Side-chain swaps in a minibinder against ribose 1,5-bisphosphate phosphokinase

The target was ribose 1,5-bisphosphate phosphokinase from Alcaligenaceae.

Target sequence: MMGGQLIYLVGPSGSGKDSILRELSVQMPNQYRVMKRVVTRCHGLDVDDEELISESEFQRLESETAFALVWRANGLAYGIKKELDQHLHNGELVFVNGSREYWPQVIEKYPQAILVLVQTPNELLSQRLLARGRETVEEIELRLERNHLMAQELRHQVDSLGFDFWLIDNSGDLSDTVDSLRQKLLALGYV

Starting binder sequence: MSVMERVYERVFDIVEEEYGPFEVLFLNEEFMIFVTEDGDVYLAFINYDPEDDSVEIETFKGRRR

All structures and changes in binding described here were computed, and none was measured.

Judged against the starting design, glutamate in place of Leu43 conferred greatly diminished predicted binding. The leucine, on the binder's third strand, had rested against target Leu117 and Phe165. The variant could not be placed reliably on the target, probably because burying a charge between these hydrophobic side chains is costly. The starting design remained the incumbent.

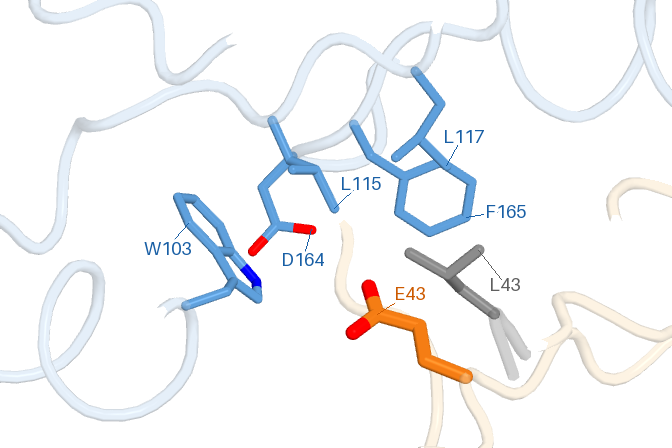
Glutamate in place of Leu43 near target Leu117 and Phe165, with the old side chain gray, the new one orange and target residues blue. These views use one predicted model apiece and draw its polar contacts as dashes; a bond that most other predictions lack is treated as absent in the text.

The binder was next changed by leucine in place of Arg64, in its C-terminal tail. No net effect on binding was predicted. The arginine had touched target Phe163, whereas the leucine met Phe165 in a shifted pose. Binder Phe60 and Arg63 gained contact with target Phe163, while binder Leu25 and Val41 lost hydrophobic contacts. These changes may have offset each other, and the incumbent stayed.

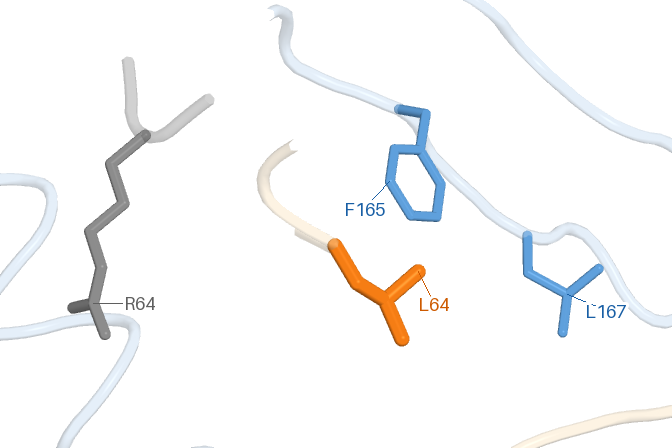
Leucine in place of Arg64 near target Phe165 and Leu167, with the old binder laid onto the new pose.

Once valine was put in place of Leu25, on the first strand, the modelled interaction was strengthened. The leucine had reached only Leu154 of a target helix, but the valine also touched Arg155 and Val158. Its short, branched side chain suits a strand and probably let the helix sit more snugly. This variant became the incumbent.

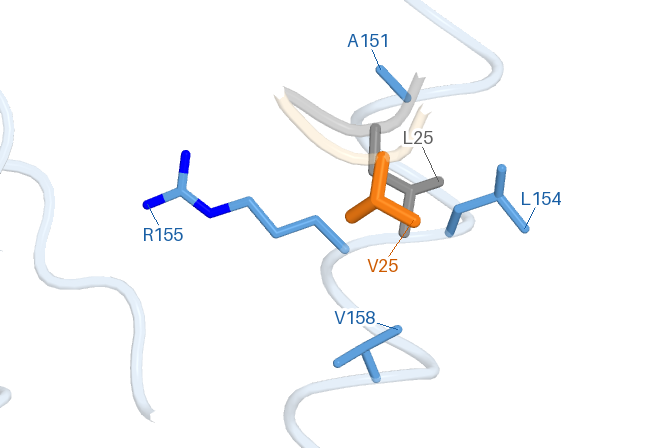
Valine in place of Leu25 beside target Leu154, Arg155 and Val158.

Glutamine in place of Glu9, together with tryptophan in place of Phe31, appeared inconsequential for predicted binding. Glu9, in the binder's helix, had only grazed target Arg132, and the glutamine found no lasting partner. On the second strand, the larger ring kept target Leu117 but exchanged Leu167 for Val118 and Gln119. Binder Ile33 took up Leu167, while the binder's helix lost some contact with target Leu129. Neither swap was kept.

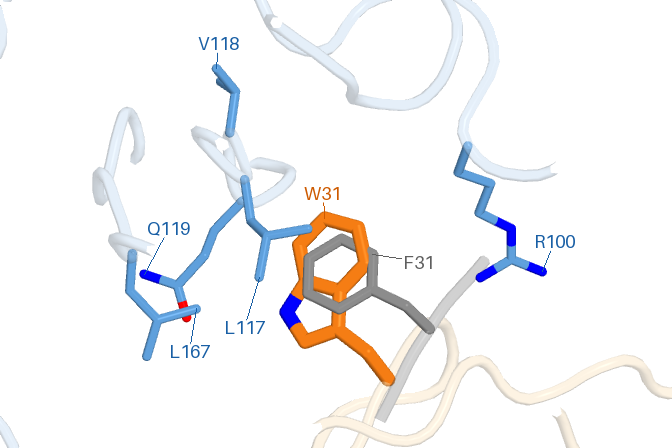
Tryptophan in place of Phe31 among target Leu117, Val118, Gln119 and Leu167.

For alanine in place of Leu43 with lysine in place of the terminal Arg65, the prediction was a setback. Alanine still touched target Phe165 but fell short of Leu117. Lysine retained hydrogen bonds to target Gln5 and Gly162, yet lost the arginine's contacts with Gln112, Ile114 and Asp164. Either an underfilled hydrophobic patch or a looser tail could have been responsible, and both swaps were dropped.

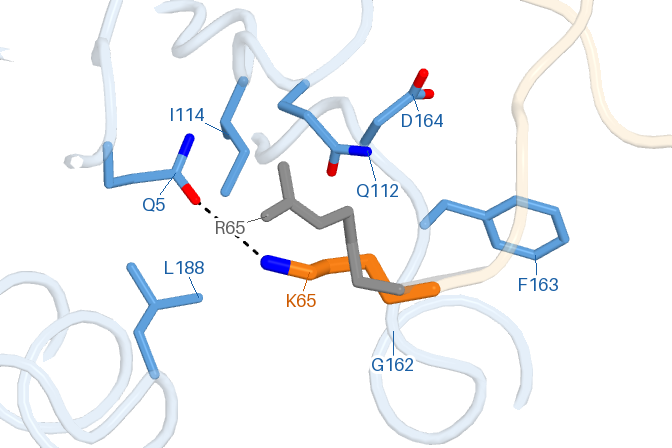
Lysine in place of Arg65 near target Gln5, Gln112, Ile114, Gly162 and Asp164.

Compared with the incumbent, tyrosine in place of Phe60 conferred no appreciable change in predicted binding. This fourth-strand ring had lain against target Trp103 and Pro104. Tyrosine kept Trp103, gave up Pro104, reached Ile107 and Phe165, and formed a hydrogen bond with Asp164. That bond may merely have repaid the cost of taking polar groups out of water. The incumbent was unchanged.

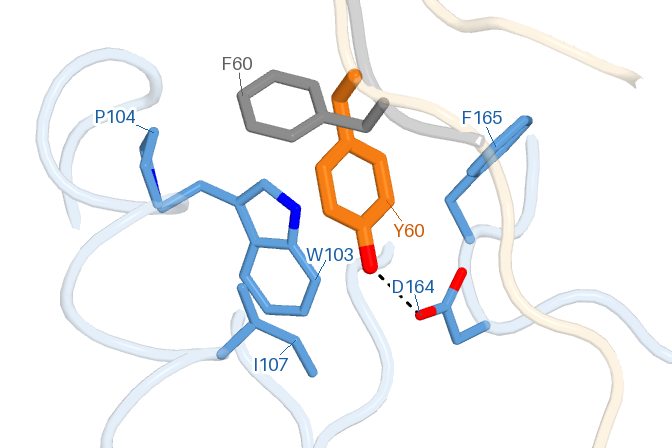
Tyrosine in place of Phe60 among target Trp103, Pro104, Ile107, Asp164 and Phe165.

The tail was then altered by proline in place of Arg64. The computed result was no net effect on binding. Proline kept the contact with target Phe163 but not that with Leu161, and the neighbouring binder Arg65 let go of target Gln112. As with leucine, the result suggested that a positive charge was dispensable at position 64. The swap was not retained.

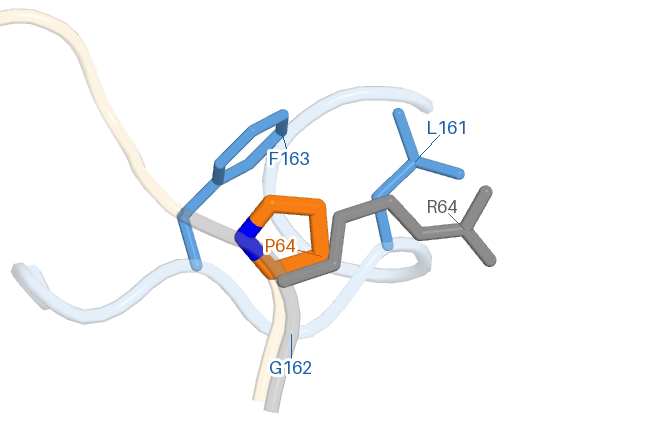
Proline in place of Arg64 beside target Leu161, Gly162 and Phe163.

With methionine in place of Val25, the modelled interaction was undermined. Methionine touched only target Leu154, as the original leucine had, and lost Arg155 and Val158. Both longer side chains thus engaged less of the target helix, which suggested that compact shape mattered more here than hydrophobic bulk. Valine stayed.

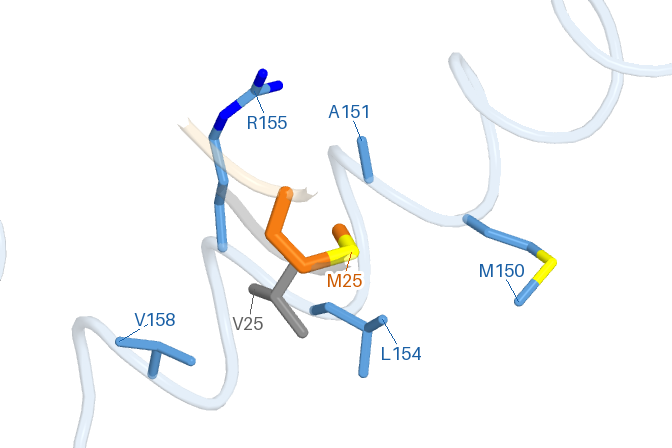
Methionine in place of Val25 beside target Leu154, Arg155 and Val158.

Asparagine in place of Phe26, combined with tyrosine in place of Phe60, appeared beneficial to predicted binding. On the first strand, the phenylalanine had leaned against target Gln119, Glu123 and Leu167. Asparagine kept Leu167 and hydrogen-bonded to Gln119, a plausible match for this partly polar surface. Tyrosine again bonded to target Asp164. Because tyrosine alone had been neutral against the same incumbent, the gain probably came from asparagine, by itself or in concert with tyrosine. Both were carried forward.

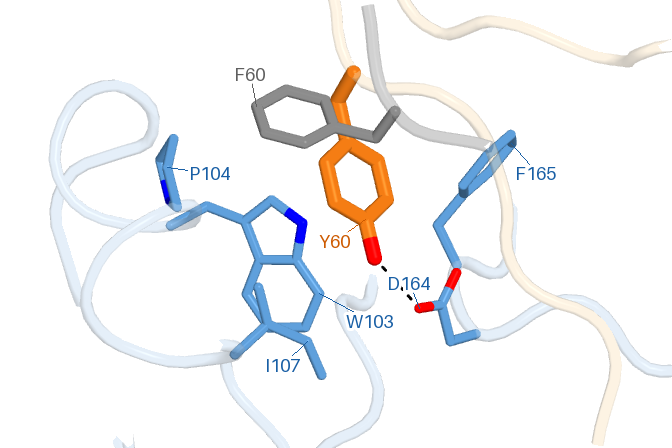
Tyrosine in place of Phe60 near target Trp103, Ile107, Asp164 and Phe165.

The computed verdict on phenylalanine in place of Val41, on the third strand, was a setback. The ring touched the same target residues as the valine, Val158 and Phe163, while binder Leu43 and Tyr60 both lost target Phe165. The added bulk may have pushed these neighbours away, and a new salt bridge from binder Glu9 to target Arg132 did not make up for it. Valine was retained.

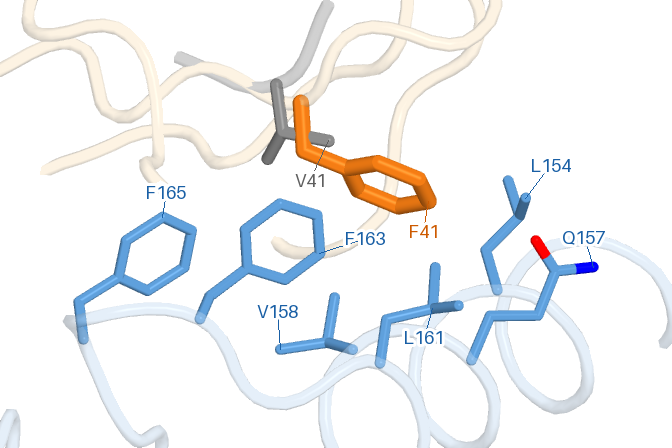
Phenylalanine in place of Val41 near target Val158, Phe163 and Phe165.

Relative to the incumbent, methionine in place of Glu58 conferred improved predicted binding. The glutamate, on the fourth strand, had made no persistent contact with the target. Methionine settled against target Glu101 and Pro104. It probably helped by covering the proline ring and by removing a negative charge from the vicinity of Glu101. This variant became the incumbent.

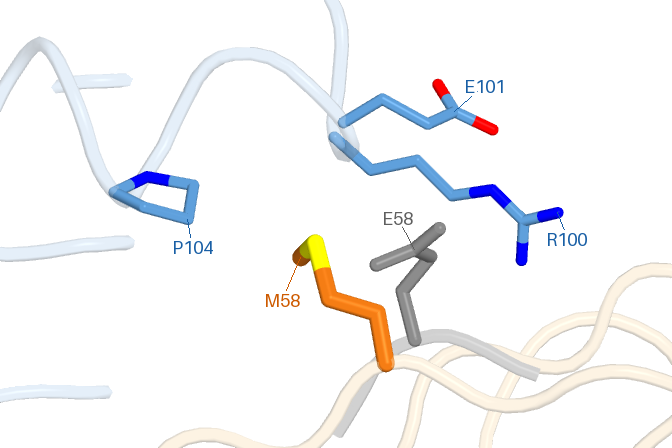
Methionine in place of Glu58 beside target Arg100, Glu101 and Pro104.

The binder was then given isoleucine in place of Glu30 and histidine in place of Arg64. What followed for predicted binding was impairment. Glu30, in the loop after the first strand, had touched target Pro12 and held Arg100 through a salt bridge and a hydrogen bond from the binder's backbone. Isoleucine touched Gly11, Pro12 and Arg100 but made neither polar link. Histidine kept target Leu161 and Phe163 and added a hydrogen bond to the Leu161 backbone. The loss could not be assigned to either swap, and both were discarded.

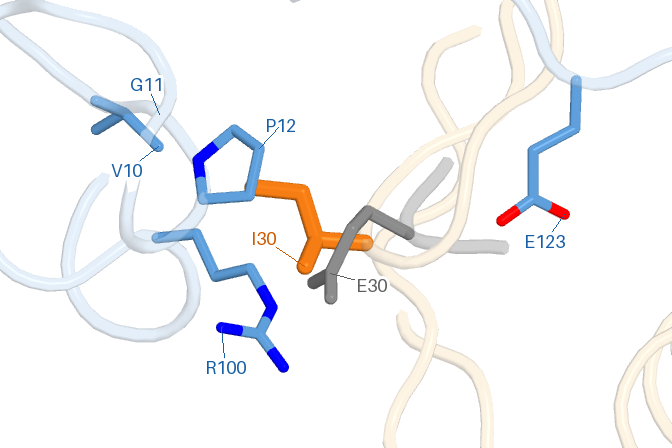
Isoleucine in place of Glu30 near target Gly11, Pro12 and Arg100.

Once phenylalanine was put in place of Arg64, the modelled interaction was severely undermined. The ring kept target Phe163 but lost Leu161, and the binder shifted, separating its Val25 from target Arg155 and Val158 and its Tyr8 from target Leu129. Since leucine and proline had been tolerated, the likely difficulty was accommodating a large, rigid ring. The incumbent stood.

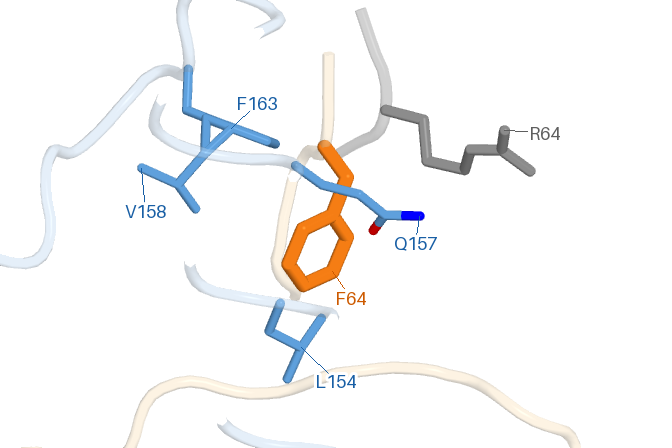
Phenylalanine in place of Arg64 near target Val158 and Phe163, with the old binder laid onto the new pose.

Glutamine in place of Glu30 appeared inconsequential for predicted binding. It preserved the contact with target Pro12 and the backbone hydrogen bond to Arg100, losing only the salt bridge. That charge pair therefore seemed to contribute little, and its loss alone was unlikely to explain the setback in the isoleucine variant. Glutamate remained for the time being.

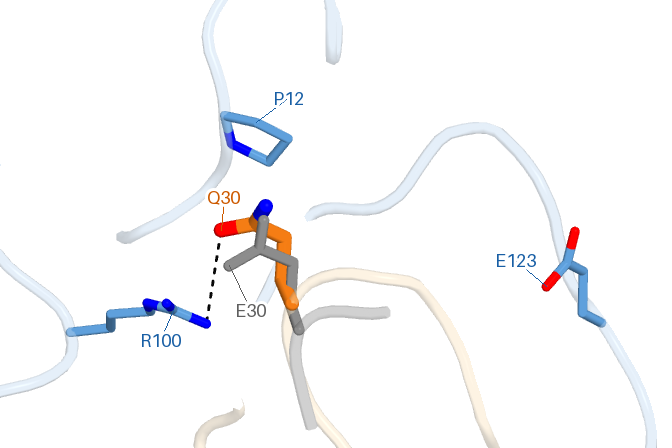
Glutamine in place of Glu30 beside target Pro12 and Arg100.

For glutamine in place of Glu5 with tryptophan in place of Arg63, the prediction was a large setback. Position 5, in the binder's helix, went from brushing target Leu129 to brushing Ala131. In the tail, tryptophan kept the backbone pairing with target Asp164 but lost a further hydrogen bond to it. Binder Tyr8, Leu27 and Asn28 also parted from target Leu129, Leu125 and Gln119, respectively. Removing a positive charge beside an aspartate may have hurt, but the two swaps were not separated, and neither was kept.

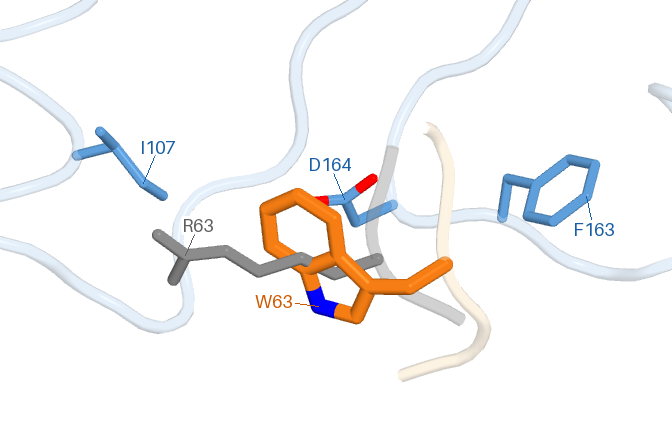
Tryptophan in place of Arg63 near target Ile107, Phe163 and Asp164.

Judged against the incumbent, tryptophan in place of Glu30 with valine in place of Leu43 conferred improved predicted binding. Tryptophan spread across target Val10, Gly11, Pro12 and Arg100, giving up the salt bridge but keeping the backbone hydrogen bond. Valine, unlike alanine, still reached both target Leu117 and Phe165, and binder Val41 regained Phe165. Broader coverage by the indole ring, a closer fit of the strand, or both could have accounted for the gain. The pair was carried forward.

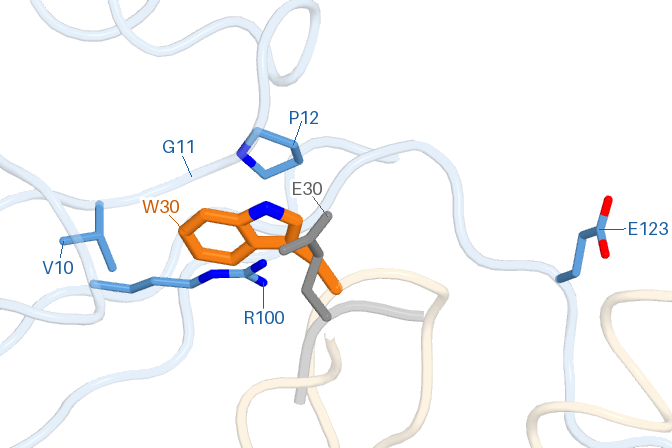
Tryptophan in place of Glu30 against target Val10, Gly11, Pro12 and Arg100.

The first strand was then changed by alanine in place of Asn28. No net effect on binding was predicted. A hydrogen bond to target Gln119 gave way to simple contact, while binder Trp30 gained target Leu117 and lost its backbone bond to Arg100. The extra nonpolar contact may have balanced the lost bonds, and the incumbent was retained.

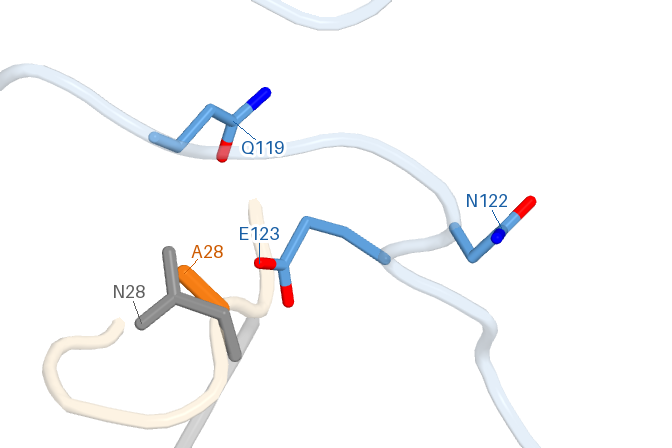
Alanine in place of Asn28 near target Gln119, Asn122 and Glu123.

The best design overall carried Val25, Asn26, Trp30, Val43, Met58 and Tyr60. It was predicted to bind far better than the starting design, with a confidently modelled interface.

Final binder sequence: MSVMERVYERVFDIVEEEYGPFEVVNLNEWFMIFVTEDGDVYVAFINYDPEDDSVEIMTYKGRRR

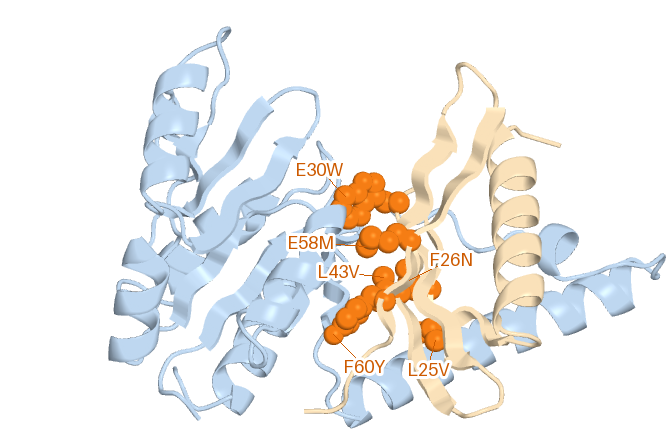
The final complex, with the target pale blue, the binder pale orange and the side chains that differ from the start as orange spheres.

Taken together, the predictions favored a hydrophobic binder sheet laid over target Leu117, Leu154, Val158, Phe163, Phe165 and Leu167. Compact valines suited binder positions 25, 41 and 43, alongside Phe31 and Ile33. Around this centre, the favored design placed asparagine at 26 to bond with target Gln119, methionine at 58 against Pro104, and an aromatic ring at 60 against Trp103. Tryptophan at 30 covered the target's Pro12 loop, although its benefit was seen only together with Val43. Binder Arg63 and Arg65 held the tail along target Gly162 to Asp164, and variants replacing either, each with another swap, fared worse.

The predictions disfavored a buried charge at binder position 43, longer side chains at 25, and phenylalanine at 41 or 64, and possibly a side chain as small as alanine at 43. They gave little reward for extra size alone, and neither the salt bridge from position 30 nor the hydrogen bond from position 28 appeared essential.